# Substitutions in a minibinder for a lipocalin-like protein

The target is a lipocalin-like domain-containing protein from Bacteroidota, possibly just one domain of it: MKNIKFFSAVFIAAIMLTSFQSCEKYPENPIISLVSRAERVSNTWKVDNYKLNGNDYTSLVSGYTETFTKEGAYSYDWGILSGTGTWAFENKDEEVRITGIDNQTTRTLYIVKLQEKEFWYYYLDGTDKHEFHMIEN

The starting binder has 67 residues: DEKEELKKQLFDVITKYLKKKLGYKESDFDDDIKNEIANIGKIIVGVFSNKNSKKVIKMLEEEIKKN

In silico complex, binder last:
Amino acid sequence: MKNIKFFSAVFIAAIMLTSFQSCEKYPENPIISLVSRAERVSNTWKVDNYKLNGNDYTSLVSGYTETFTKEGAYSYDWGILSGTGTWAFENKDEEVRITGIDNQTTRTLYIVKLQEKEFWYYYLDGTDKHEFHMIEN
Amino acid sequence: DEKEELKKQLFDVITKYLKKKLGYKESDFDDDIKNEIANIGKIIVGVFSNKNSKKVIKMLEEEIKKN
Repeated sequence: MKNIKFFSAVFIAAIMLTSFQSCEKYPENPIISLVSRAERVSNTWKVDNYKLNGNDYTSLVSGYTETFTKEGAYSYDWGILSGTGTWAFENKDEEVRITGIDNQTTRTLYIVKLQEKEFWYYYLDGTDKHEFHMIEN
Repeated sequence: DEKEELKKQLFDVITKYLKKKLGYKESDFDDDIKNEIANIGKIIVGVFSNKNSKKVIKMLEEEIKKN
């Protein structure tokens, strides 16, 4: 039965009726990037794929965006759900540490892929692994 | 801790939503559906923060009240 996937999509859609999803094809990127890692992270990102503990839940977060600025500001937006924080590189630029999300939360993003138009990372919430494949918005 | 309490509240309110708005019966809640409900709560709490998790709970409670 596909009730689980259908329920997830319908439930979130009913709550987030004003969410905008634009499904754009992945544009061609240069294989070699001439911009710094900090410049590459500094972008607004939308979700291409998302997994919770290896299970695909992309449809639940399809309207989710994240913005990183060169000045170290972080924000996320999922319609009426939004928040802010600050970010910095850690561990030889292999990790992004986001602090002060809603004045409380710290999150460490473990970078899997960082290119001009792709940003793949995961983070851990206790035993739960959240994997994001982000593309330029 | 607050995250675990919010996950429990999300499980309960999502279950109530399924029953009241989508016609789910007690016999429909097998292990697969229960696990899916739990995963939605983990996503909401783990992606959006405690503040926004509370907002989702409130929104679901309001939807349950509507005819």

The site combines the target's N-terminal helical region with strands and loops rich in aromatic residues. All structures and effects on binding here are computed, not measured. Each design is made from and compared with the incumbent, the best design so far.

## Helices 2 and 3

Problem: Could I37V, in binder helix 2, boost predicted affinity for the target?

Solution: No, predicted binding stays about level. Neither isoleucine nor the smaller valine makes a steady target contact, so the lost methyl group probably matters little. The incumbent stays.

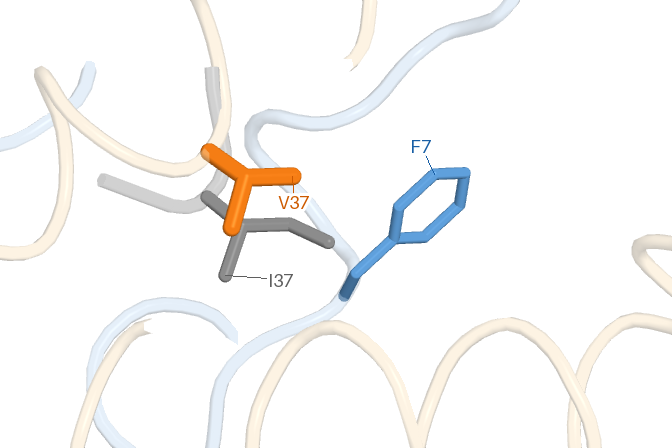
I37V near target F7, with the old side chain gray, the new one orange and target residues blue. Each close-up shows one of several predicted models, with close polar atoms joined by dashes; a bond that most other predictions lack is treated as absent in the text.

Problem: Is N52D, in helix 3, expected to make the binder stickier?

Solution: Yes, it is predicted to be stickier. Like asparagine, aspartate hydrogen-bonds to target Y76 and the S82 backbone and rests against L81. It also packs on Y76, while several other contacts rearrange. The charged carboxylate may be the better hydrogen-bond acceptor here. N52D joins the incumbent.

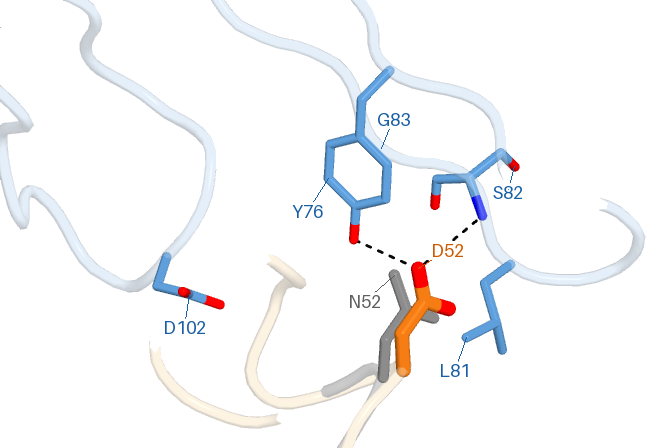
N52D with target Y76, L81, S82, G83 and D102.

Problem: Does G46S, in helix 2, hurt predicted binding?

Solution: Yes, it does. Glycine's backbone hydrogen-bonds to target R107 and Y123. Serine keeps the R107 bond and adds one to target D125, but the Y123 bond disappears, as does binder V47's backbone bond to R107. A side chain may crowd this close approach. G46 stays.

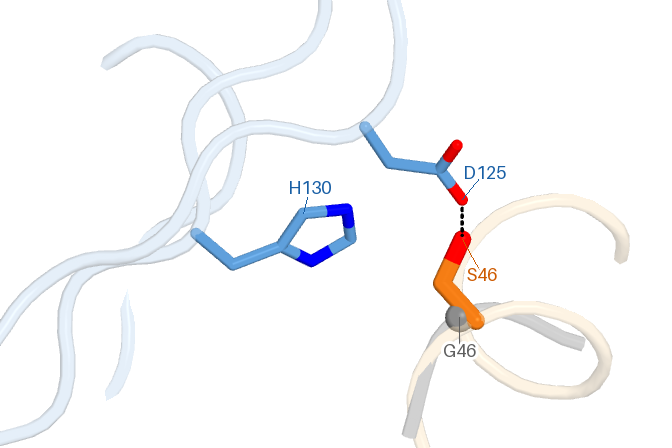
G46S with target D125 and H130.

## Helices 1 and 3

Problem: Is the target predicted to be bound less tightly after L22E, in helix 1?

Solution: No, the prediction is for tighter binding. Leucine has no steady target contact, whereas glutamate lies against target F6. Binder S49 also gains packing on target D102. These contacts do not clearly account for the gain, though a polar residue may suit this peripheral spot. L22E is carried forward.

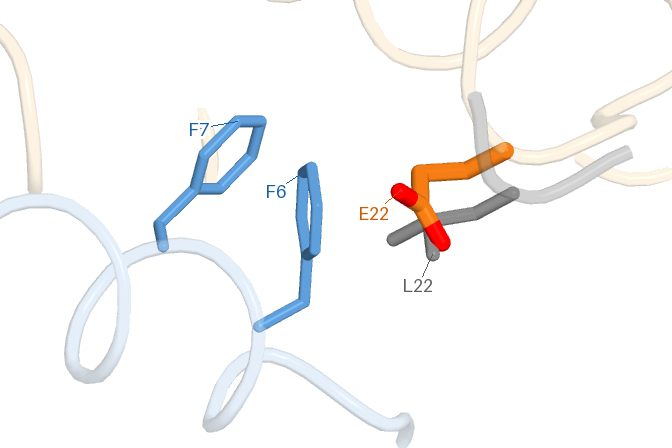
L22E with target F6 and F7.

Problem: Could K8E, also in helix 1, boost computed affinity?

Solution: No, computed binding stays about level. The charge reverses, but neither residue steadily contacts the target. K8 is retained.

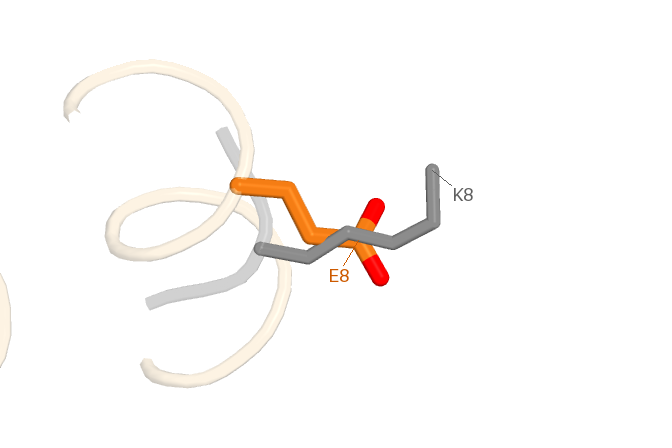
K8E, with no target residue close enough to be drawn.

Problem: Is D52V, in helix 3, expected to make the binder stickier?

Solution: No, it is predicted to be much less sticky. Valine packs on target Y76 and L81 but cannot make aspartate's hydrogen bonds to Y76 and the S82 backbone. Binder S49 also loses its backbone bond to Y76. Asparagine and aspartate both outperform valine, suggesting that this spot needs a hydrogen-bonding side chain. D52 stays.

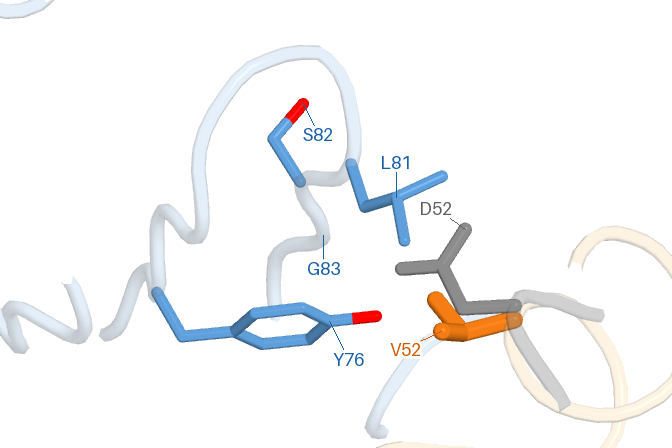
D52V with target Y76, L81, S82 and G83.

Problem: Does V56A, in helix 3, hurt predicted binding?

Solution: Yes, predicted binding weakens. Valine sits against target F11 and L81, while alanine holds no steady contact. It is probably too short to cover this hydrophobic patch, and V56 is kept.

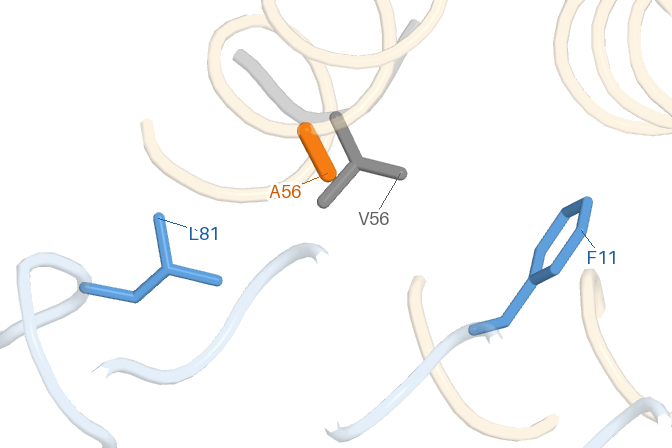
V56A with target F11 and L81.

## Helix 2 and the following loop

Problem: Is the target expected to be bound less tightly after E36R, in helix 2?

Solution: No, predicted binding is about as tight. Glutamate packs on target I4 and hydrogen-bonds to Y57, whereas arginine lies against F6. The binder shifts, and its I14 and L18 lose contact with target F7. This edge of the interface seems to tolerate either arrangement. The incumbent is unchanged.

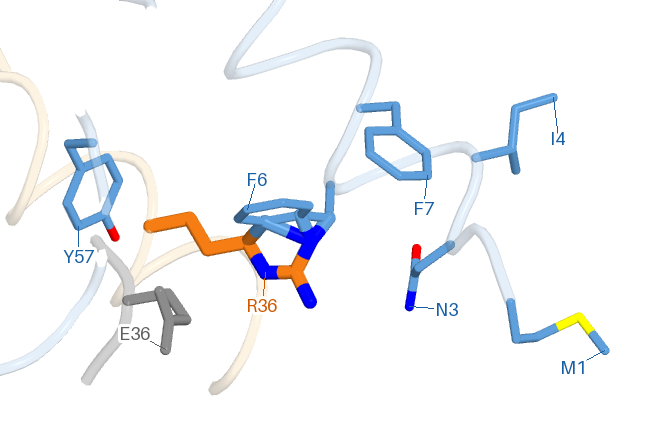
E36R with target M1, N3, I4, F6, F7 and Y57.

Problem: Could N39E, in helix 2, boost predicted affinity?

Solution: No, it is predicted to reduce binding. Both residues pack on target L52 and Y57 and hydrogen-bond to Y57, and glutamate adds a bond to target N55. The contacts do not explain the loss, but holding a charge against nonpolar surface may be costly. N39 stays.

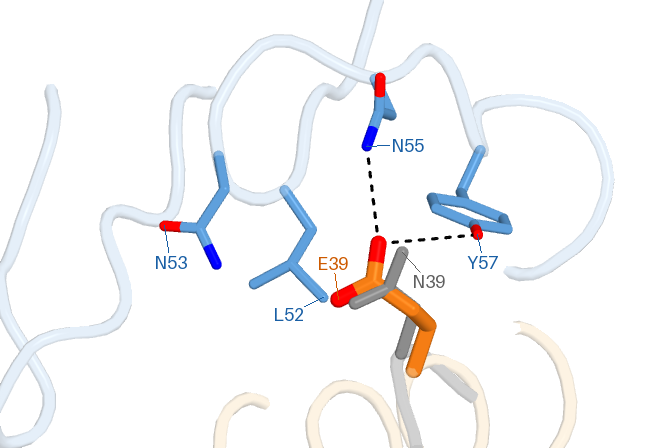
N39E with target L52, N53, N55 and Y57.

Problem: Is V47P, at the end of helix 2, expected to make the binder stickier?

Solution: No, it is predicted to be far less sticky. Valine nestles against target Y50, Y64 and F132. Proline keeps the backbone hydrogen bond to target R107 but loses all that packing, probably because its rigid ring cannot fill the same space. V47 is retained.

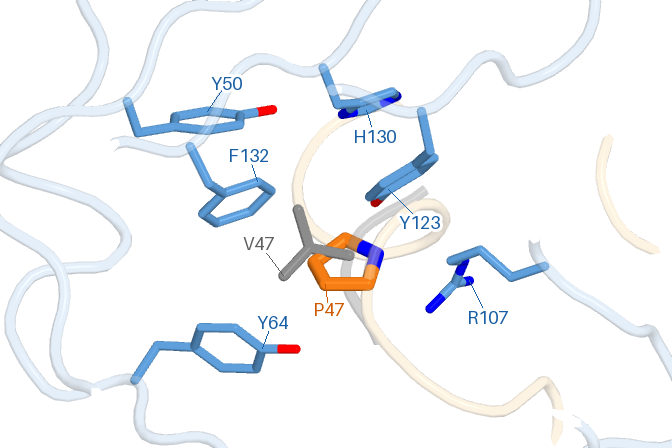
V47P with target Y50, Y64, R107, Y123, H130 and F132.

Problem: Does G46A, in helix 2, hurt predicted binding?

Solution: Yes, it hurts. Alanine keeps glycine's backbone bonds to target R107 and Y123 and adds packing on H130. However, binder V47 loses its contact with target Y50 and its bond to R107. Serine breaks that bond too, suggesting that even a small side chain displaces the neighboring backbone. Glycine remains.

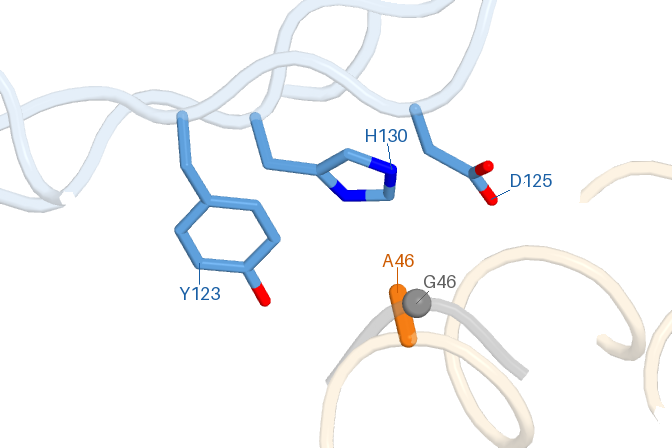
G46A with target Y123, D125 and H130.

Problem: Is the target predicted to be bound less tightly after N39A, in helix 2?

Solution: No, predicted binding is about equal. Alanine still touches target Y57 but gives up asparagine's hydrogen bond to it and the packing on L52. Those contacts appear dispensable, so glutamate's penalty may come from its charge or length. The incumbent keeps N39.

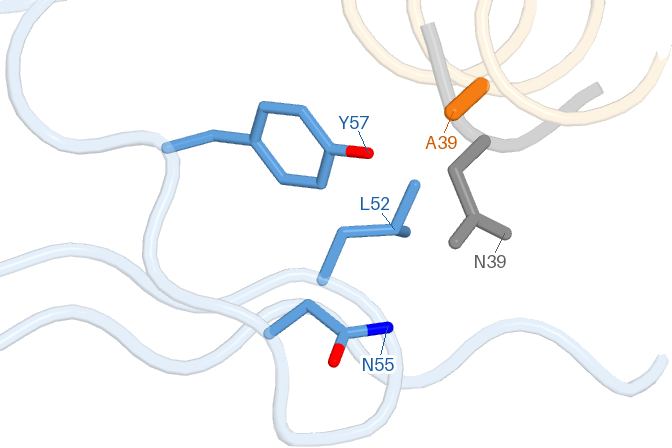
N39A with target L52, N55 and Y57.

Problem: Could F48Y, in the loop after helix 2, boost computed affinity?

Solution: No, computed binding falls sharply. Both rings pack on target Y64, Y76, W78 and L81, so the contacts alone offer no explanation. Tyrosine's hydroxyl gains no hydrogen bond to the target and may be costly to bury in this hydrophobic pocket. F48 stays.

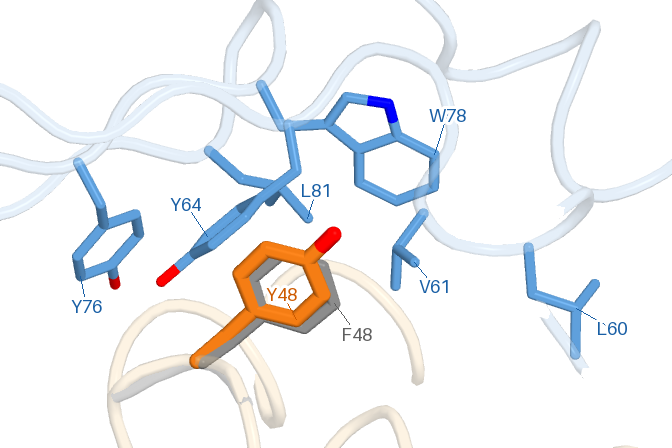
F48Y with target L60, V61, Y64, Y76, W78 and L81.

## The binder's loops and their neighbors

Problem: Is K51E, early in helix 3, expected to make the binder stickier?

Solution: Yes, it is predicted to be stickier. Lysine makes a backbone hydrogen bond to target D102, which glutamate only grazes. Instead, binder K3 forms a salt bridge with D102 and binder N50 packs against it, while the binder's S49, V47 and V56 each lose some packing. The new partners for D102 may outweigh those losses. K51E enters the incumbent.

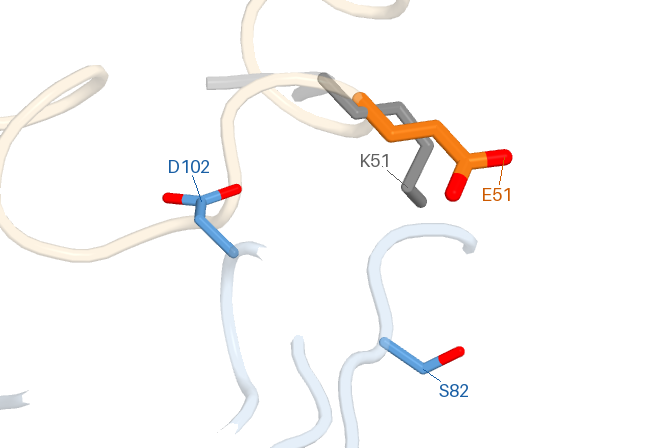
K51E with target S82 and D102.

Problem: Does Y24T, in the loop after helix 1, hurt predicted binding?

Solution: No, it is essentially unchanged. Tyrosine only brushes target N3 and threonine has no steady contact, so the ring seems to contribute little. Y24 is kept.

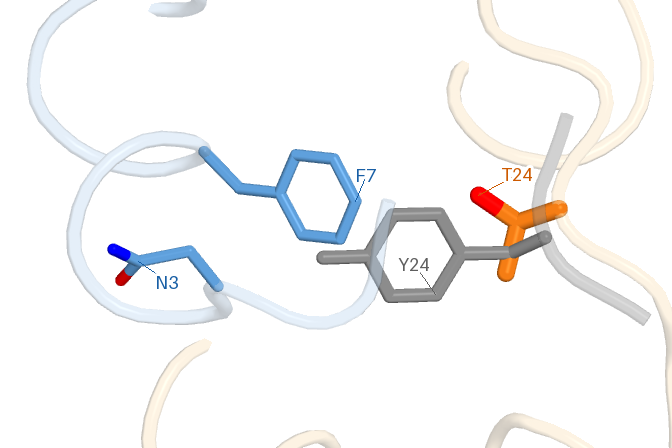
Y24T with target N3 and F7.

Problem: Is the target expected to be bound less tightly after E22V, in helix 1?

Solution: Yes, predicted binding is much weaker. In the incumbent, glutamate just skims target V10. Valine makes no steady contact, and binder M59 loses its packing on target I15. These changes seem too small to explain the drop, but glutamate has now outperformed both leucine and valine, consistent with a polar preference. E22 stays.

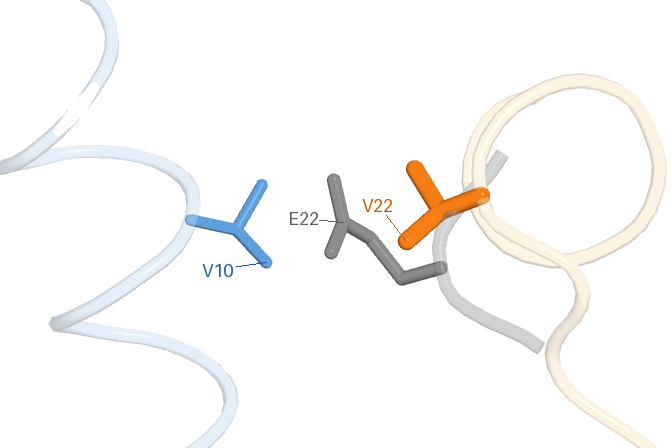
E22V with target V10.

Problem: Could S49R, in the loop before helix 3, boost predicted affinity?

Solution: No, predicted binding stays about level. Arginine keeps the backbone hydrogen bond to target Y76 and trades serine's side-chain bond to Y76 for one to the S82 backbone, plus packing on I101. The gains and losses may cancel. S49 remains.

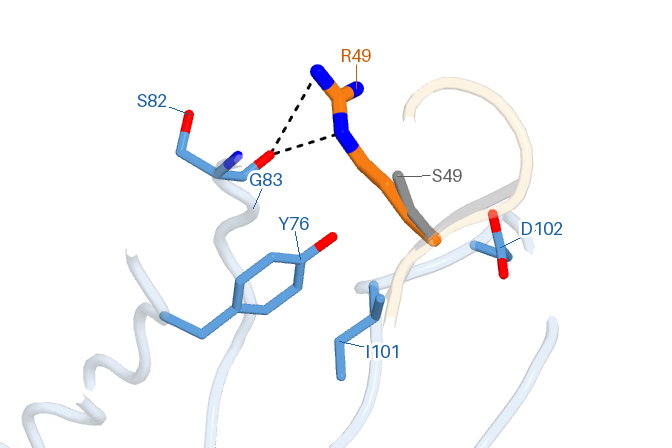
S49R with target Y76, S82, G83, I101 and D102.

## The whole interface

The best design is L22E/K51E/N52D, with a confidently modelled interface and much better predicted binding than the start: DEKEELKKQLFDVITKYLKKKEGYKESDFDDDIKNEIANIGKIIVGVFSNEDSKKVIKMLEEEIKKN

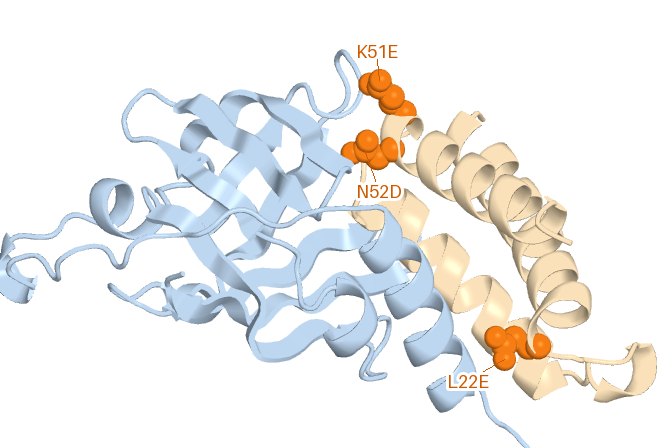
The final complex, with the target pale blue, the binder pale orange and the L22E/K51E/N52D side chains as orange spheres.

The predictions favor a binder anchored by positions 46 to 48. Glycine at 46 lets the backbone reach target R107 and Y123, valine at 47 packs on target Y64 and F132, and phenylalanine at 48 fills the pocket of target Y64, Y76, W78 and L81. Position 52 needs a hydrogen-bond acceptor for target Y76 and S82, with aspartate the best tried, and position 56 needs enough hydrophobic bulk to reach target L81. Glutamate is favored at 22 and 51, for less clear reasons.

The same predictions argue against serine or alanine at 46, proline at 47, tyrosine at 48, valine at 22 or 52, alanine at 56 and glutamate at 39. Binder positions 8, 24, 36, 37 and 49 tolerate the substitutions tried, as 39 does alanine.